Side-chain swaps in a minibinder against the mouse PNPLA6 patatin-like domain

The target is the PNPLA domain of mouse patatin-like phospholipase domain-containing protein 6. The site combines a largely hydrophobic helical surface with neighboring strands and loops, and it includes two arginines.

Target sequence: LVLGGGGARGCSHIGVLKALEEAGVPVDLVGGTSIGSFIGALYAEERSASRTKQRAREWAKSMTSVLEPVLDLTYPVTSMFTGSAFNRSIHRVFQDKQIEDLWLPYFNVTTDITASAMRVHKDGSLWRYVRASMTLSGYLPPLCDPKDGHLLMDGGYINNLPADIAR

The binder is a helical miniprotein of 90 residues, starting from this sequence: ESPLEQLRKFMVRLIGEVGDERAYRRFMRLHARLVRLEGQFARKFAAGADPKDIVRTQDQAMQTKDNLLDLFKVVVAKKARQDAARHHHH

Co-folded model of the target and the binder:
């Protein structure tokens, strides 16, 4: 099962997980990019669409609460504080868990902008690679990969490139 | 004008409206640290330094930004209390 990116697609991903559970279809591997990497990681921890939905809703509510007092500020000050709140919130959700320690096998995808290549993450810091996979240009600074120092951005960034990359 | 300089102007103005000298000194220390860490990050990345050292510097910059956000929230809360006191306590 691979969960894609897209702004409001989080609710759709939860619906897919519920439908698979209701049909009795086993999920033995979950992967994702951007918001799909976030939902996929929650599911890999919980193995329950209902618990995944609950944690995703709690996260969204906490983000709304944090953003409200910041929205009255002038850009780019607003962007900097929103970025800090986002980083903290992702770390709070996943803490210091490692990808390889998740209950279900999990991976996510980022764009390695240093090498101009797609990168798949099957091990290492869960929160870092989820946050890196959700890094949209102009909203969050790229995160360095501890493995080689390369800069990482949203995996969906390459999906806006020529069709040969989408395969 | 750089985003860090825009932050400095904004926060100095806000803290001045509150009149909190301790918050001003703390902000100036945090801002200077962030400027320094961002410069260190840029140099280490360009030089191809050890990836763990580059990430450590980036983490320190992120933590400094978190501390600035926390200070911002404290200053905003103080301003709100001051404004409320002027309108509700007669």
């Amino acid at each position: 099962l691979v969960l894609g990116g897209g702004g409001a697609r989080g609710c759709s991903h939860i619906g897919v997980l519920k439908a698979l559970e209701e049909a009795g279809v086993p999920v033995d591997l979950v992967g994702g990019t951007s918001i799909g990497s976030f939902i996929g990681a929650l599911y890999a921890e919980e193995r329950s669409a209902s618990r995944t939905k609950q944690r995703a809703r709690e996260w969204a509510k906490s983000m709304t609460s944090v953003l409200e007092p910041v929205l009255d500020l002038t850009y780019p000050v607003t962007s900097m504080f929103t970025g800090s709140a986002f980083n903290r919130s992702i770390h709070r959700v996943f803490q210091d868990k490692q990808i390889e320690d998740l209950w279900l096998p999990y991976f996510n995808v980022t764009t390695d902008i240093t090498a101009s290549a797609m990168r798949v993450h099957k091990d290492g810091s869960l929160w870092r690679y989820v946050r890196a996979s959700m890094t949209l240009s102009g909203y969050l600074p790229p995160l360095c990969d501890p493995k080689d120092g390369h800069l990482l951005m949203d995996g969906g960034y390459i999906n806006n490139l020529p069709a040969d990359i989408a395969r | 004008e750089s985003p860090l300089e825009q932050l400095r102007k904004f926060m100095v103005r806000l803290i001045g409206e509150v009149g909190d000298e301790r918050a001003y000194r703390r902000f100036m220390r945090l801002h200077a640290r962030l400027v320094r860490l961002e410069g260190q990050f840029a140099r280490k990345f360009a030089a191809g330094a050890d990836p763990k050292d580059i990430v450590r510097t980036q983490d320190q910059a992120m933590q400094t930004k978190d501390n600035l956000l926390d200070l911002f929230k404290v200053v905003v809360a103080k301003k709100a209390r001051q404004d409320a006191a002027r309108h509700h306590h007669h």

All structures and binding effects here are computed, not measured.

At the start, binder helix 1 lies against target Leu73, Pro76, Val77, Met80 and Phe81, while helix 2 meets target Cys144 and Leu151. Helix 3 spans the site, from the target loop around Asp148, past Arg128, to Phe81 and Arg88.

Swapping Phe45 to His, Lys65 to Gly and Asp66 to Glu in the binder should make binding much tighter. His45 keeps the contact with target Leu151 and adds a hydrogen bond to the Gly149 backbone, which a phenyl ring cannot offer. Gly65 gives up the lysine's contact with target Met80, but its backbone hydrogen-bonds to Ser84, and binder Leu4 now meets Met80. The longer Glu66 adds a salt bridge to target Arg88. Any of these could contribute, and all three swaps carry forward as the current lead.

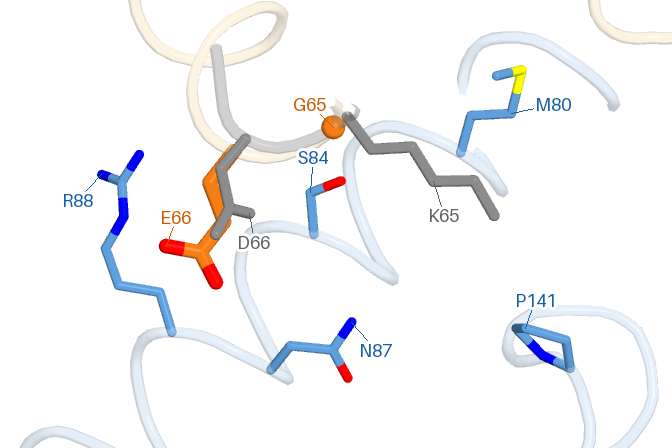
Binder Asp66 to Glu and Lys65 to Gly near target Met80, Ser84 and Arg88, with old side chains gray, new ones orange and target residues blue. Dashes in these pictures mark polar contacts in a single prediction; the discussion ignores those that don't recur across predictions.

Changing binder Leu4 to Asn and Leu68 to Ile is expected to raise affinity slightly. Asn4 only grazes target Met80, where leucine rested against it, whereas Ile68 settles onto target Phe81, which Leu68 hardly reached. Better cover of that ring may outweigh the loss. This variant becomes the current lead.

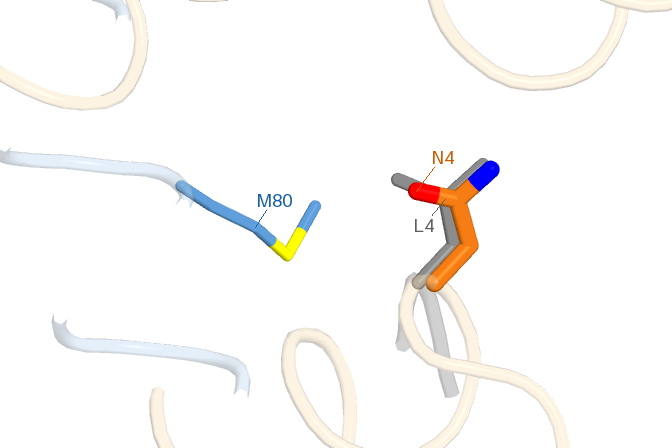
Binder Leu4 to Asn beside target Met80.

According to the prediction, Met28 to Glu, Thr64 to Val and Asn67 to Gln leave the binder about as good at holding the target. None of the original residues has a lasting target contact, and of the new ones only Gln67 brushes target Arg88. These positions appear peripheral, and the current lead stays.

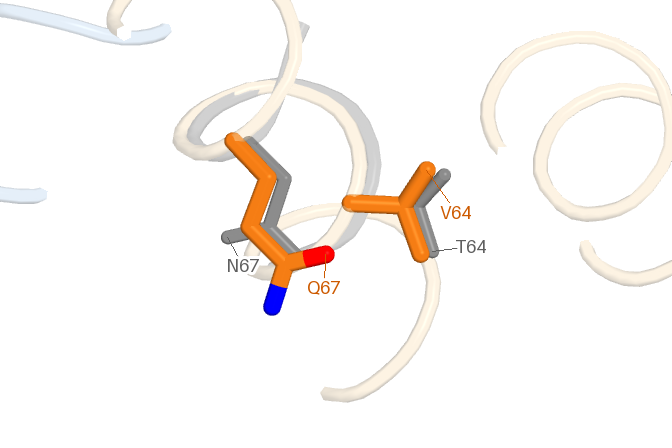
Binder Asn67 to Gln and Thr64 to Val, with no target residue close enough to draw.

Predicted binding after swapping binder His45 to Phe, Glu66 to Phe and Lys73 to Leu is greatly reduced. Phe45 touches target Cys144 and Leu151 but loses the Gly149 hydrogen bond. Phe66 lies against target Ser84, Asn87 and Arg88 without a salt bridge. Leu73 removes a positive charge near target Arg88 and reaches Pro69, while binder Pro3 and Gln6 leave target Pro76. The lost polar interactions are a plausible cause, though no swap is isolated. None is kept.

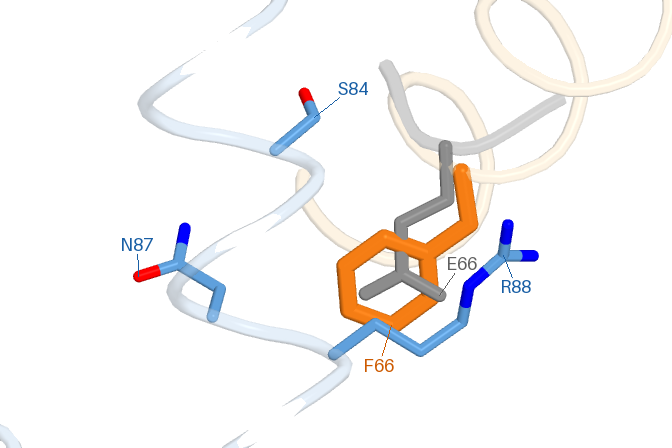
Binder Glu66 to Phe with target Ser84, Asn87 and Arg88.

Swapping Gln58 to Glu in the binder should make little difference to binding. Glutamine hydrogen-bonds to the backbone of target Pro142 and Cys144. Glutamate, which lacks the amide donor, keeps only the Cys144 bond but lies against both Leu143 and Cys144. Its similar shape may be enough, despite some contacts lost elsewhere. The current lead retains Gln58.

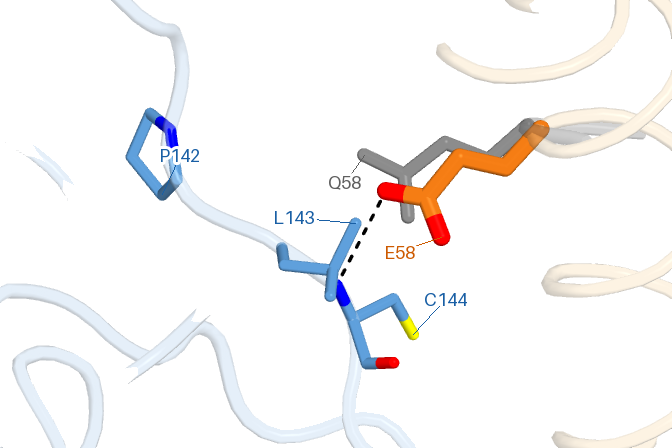
Binder Gln58 to Glu with target Pro142, Leu143 and Cys144.

Leu69 to Ile in the binder is expected to lower affinity sharply. Leucine sits against target Phe81, Ser84 and Ala85, and isoleucine no longer reaches Ala85. The bond from binder Gly65 to target Ser84 also goes, as do helix 1 contacts with target Pro76 and Val77. Branching closer to the backbone probably changes how helix 3 seats, even though the two side chains are the same size. Leu69 stays.

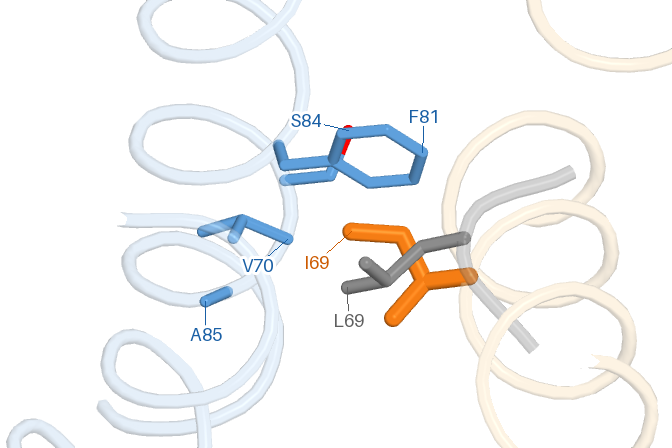
Binder Leu69 to Ile among target Val70, Phe81, Ser84 and Ala85.

In the prediction, Gln6 to Tyr, Phe41 to Leu and Gln58 to Leu make the binder far worse at holding the target. In the current lead, Gln6 touches target Pro76, Phe41 touches target Cys144, and Gln58 makes side-chain hydrogen bonds that leucine cannot. The variant has no reliably placed complex, so its contacts cannot explain the drop. It is set aside.

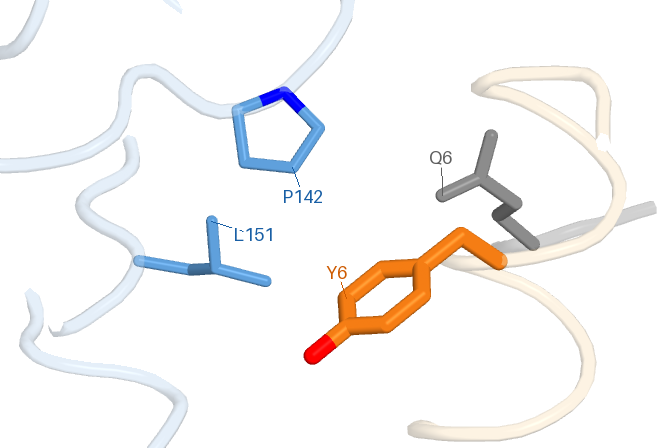
Binder Gln6 to Tyr, with the old binder overlaid on the new pose and target Pro142 and Leu151 drawn.

With binder Pro3 to Lys and Leu7 to Ser, modelled binding is reduced. Lys3 trades target Pro76 for contact with Met80 and a hydrogen bond to Ser79. Leu7 covers target Val77, Met80 and Phe81, but the small, polar serine reaches only Met80, and binder Ile68 also loses Phe81. The thinner hydrophobic cover seems to cost more than the new contacts return. Neither swap is kept.

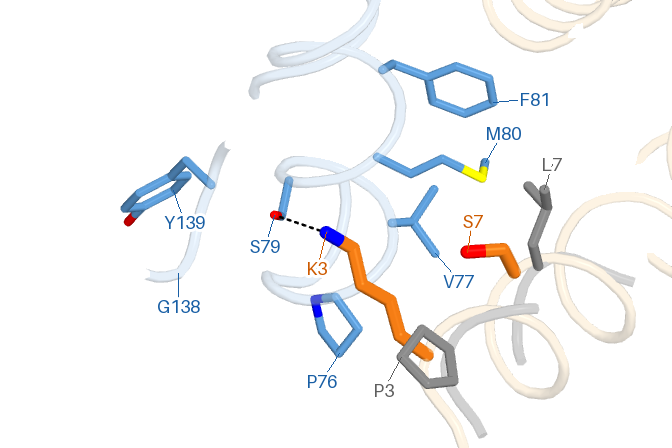
Binder Pro3 to Lys and Leu7 to Ser near target Pro76, Val77, Ser79, Met80 and Phe81.

Swapping Gln6 to Trp and Pro51 to Glu in the binder should make binding much weaker. The modelled placement is too uncertain to read contacts from. Tryptophan may be too bulky beside target Pro76, and glutamate may be repelled by target Asp148, against which Pro51 rests, but both ideas are conjecture. The current lead is unchanged.

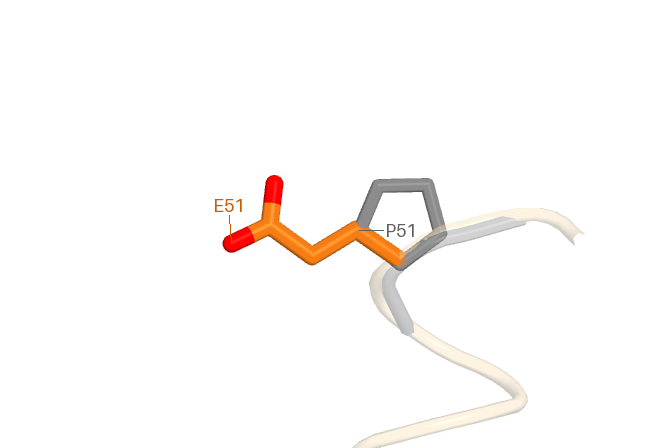
Binder Pro51 to Glu, with the old binder overlaid on the new pose and no target residue near enough to draw.

Phe72 to Tyr in the binder is expected to leave affinity about the same. The ring still meets target Leu73 and Phe81, exchanges packing against Pro69 for Val70, and gains a hydrogen bond to the Pro69 backbone. That bond may only repay the cost of taking the hydroxyl out of water. Phe72 stays.

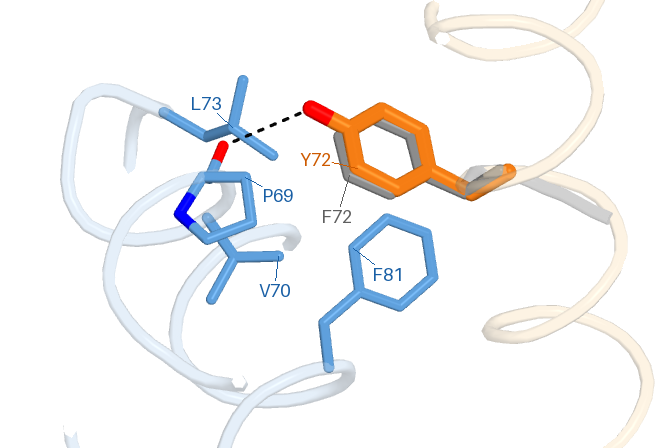
Binder Phe72 to Tyr with target Pro69, Val70, Leu73 and Phe81.

According to the prediction, Asn4 to Leu, Gly65 to Gln and Asn67 to Gln make the binder worse at holding the target. Binder positions 4 and 67 have little or no target contact either way. Gln65 still hydrogen-bonds to target Ser84, but the glycine's backbone bond is gone and binder Glu66 loses its contact with that serine. A long side chain here may hinder close approach of the helices. The swaps are dropped.

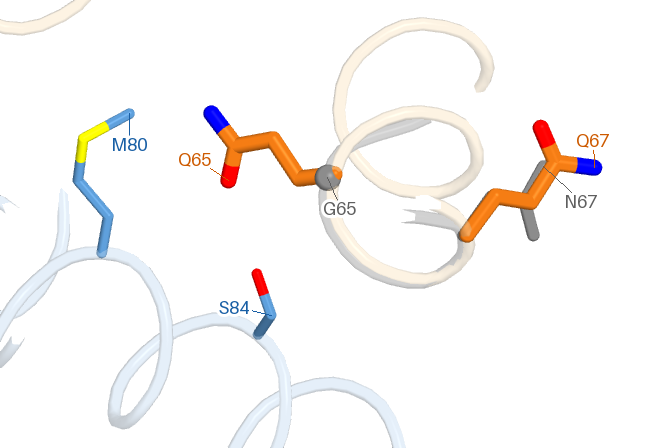
Binder Gly65 to Gln and Asn67 to Gln with target Met80 and Ser84.

Predicted binding after swapping binder Lys73 to His is improved. Lysine holds a positive charge close to target Arg88. Histidine, mostly neutral, instead rests against target Val66 and hydrogen-bonds to its backbone. Relief of repulsion and the new contact probably both help, although binder Leu7 loses touch with target Val77. This variant becomes the current lead.

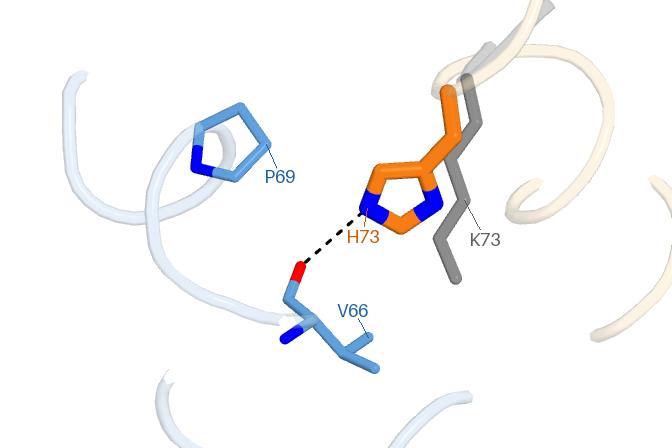
Binder Lys73 to His with target Val66 and Pro69.

Swapping Met62 to Ile, Phe72 to Tyr and Val76 to Asn in the binder should make binding weaker. Position 62 leaves target Leu143 for Asn87. Tyr72 again bonds to the backbone of target Pro69, which position 76 only skims before and after, and binder His73 shifts its packing from target Val66 to Pro69. Since Tyr72 alone is about neutral in the earlier lead, suspicion falls on the lost Leu143 contact or the His73 shift. The current lead stays.

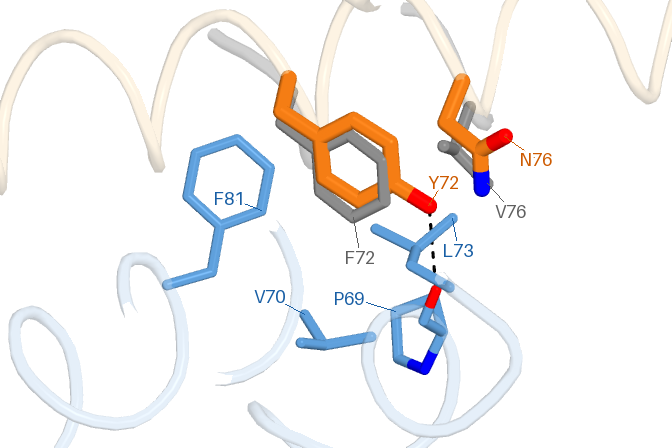
Binder Phe72 to Tyr and Val76 to Asn near target Pro69, Val70, Leu73 and Phe81.

Changing binder Ile54 to Phe and Met62 to Ser is expected to lower affinity greatly. Ile54 and Met62 cover target Cys144 and Leu143, respectively. Phenylalanine could crowd the first and serine could leave the second exposed, but the variant has no dependable pose to check this against. Both swaps are discarded.

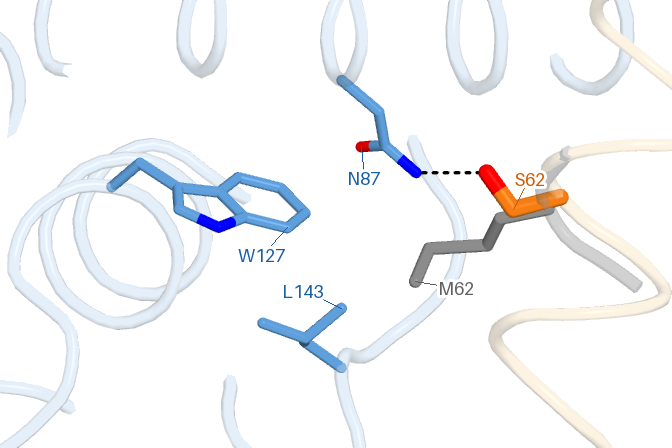
Binder Met62 to Ser with target Asn87, Trp127 and Leu143.

As modelled, Gln6 to Ala, Leu7 to Met and Leu69 to Phe make the binder slightly worse at holding the target. Ala6 preserves the contact with target Pro76, and Met7 those with target Met80 and Phe81. Phe69 keeps target Phe81 and Ala85 while exchanging Ser84 for Val70. Reaching Ala85 may be why this variant loses much less than the one with Ile69, though the accompanying swaps blur the comparison. It is not carried forward.

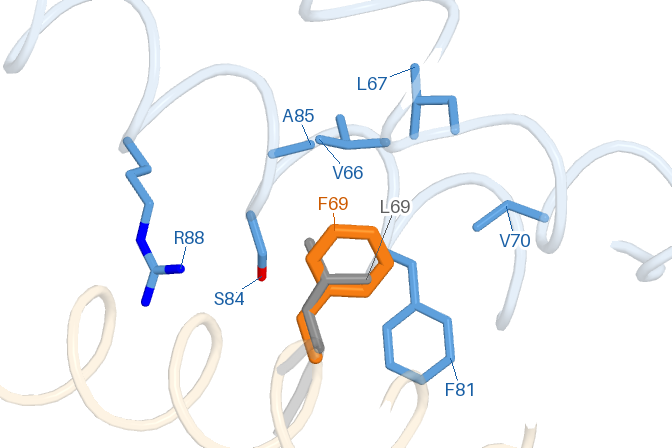
Binder Leu69 to Phe among target Val70, Phe81, Ser84 and Ala85.

The best design overall carries Leu4 to Asn, Phe45 to His, Lys65 to Gly, Asp66 to Glu, Leu68 to Ile and Lys73 to His. Its interface is modelled with confidence, and it is predicted to bind far better than the start.

Final sequence: ESPNEQLRKFMVRLIGEVGDERAYRRFMRLHARLVRLEGQFARKHAAGADPKDIVRTQDQAMQTGENILDLFHVVVAKKARQDAARHHHH

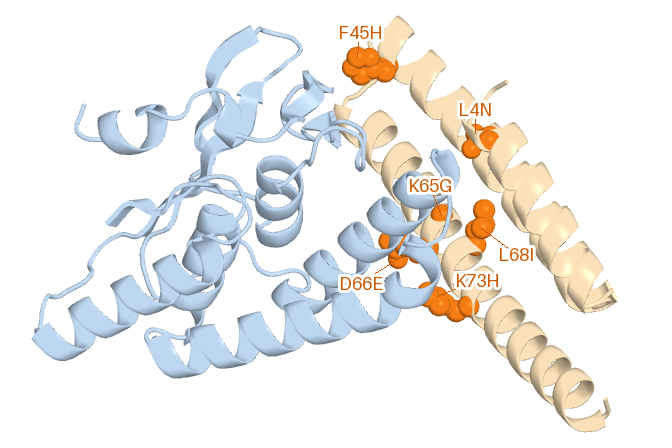
The whole final complex, with the target pale blue, the binder pale orange and side chains that differ from the start as orange spheres.

The predictions favor a binder that covers the target's helical patch with hydrophobic side chains. Binder Leu7, Ile68, Leu69 and Phe72 surround target Phe81, with binder Phe10 beside them on target Leu73 and Val77. Shape matters at position 69, where leucine is preferred, while position 72 accepts tyrosine as a lone swap. Over target Leu143 and Cys144, the favored design keeps nonpolar Phe41, Ile54, Val55 and Met62, with Pro51 against the adjoining loop, although none is tested alone.

Around these patches, the predictions favor polar groups that reach the target backbone: binder His45 to Gly149, Gln58 or a glutamate to Cys144, and His73 to Val66. They also favor glycine at binder position 65, close to target Ser84, and acids facing the arginines. Binder Asp59 pairs with target Arg128 and Asp70 with target Arg88, which binder Glu66 also touches, though without a salt bridge in the final model.

The predictions argue most directly against isoleucine at binder position 69 and lysine at 73. On the less certain evidence of combined swaps, they also disfavor small polar residues at 7 and 62, a long side chain at 65, phenylalanine at 45 and 66, large aromatics at 6 and 54, and an acid at 51 beside target Asp148.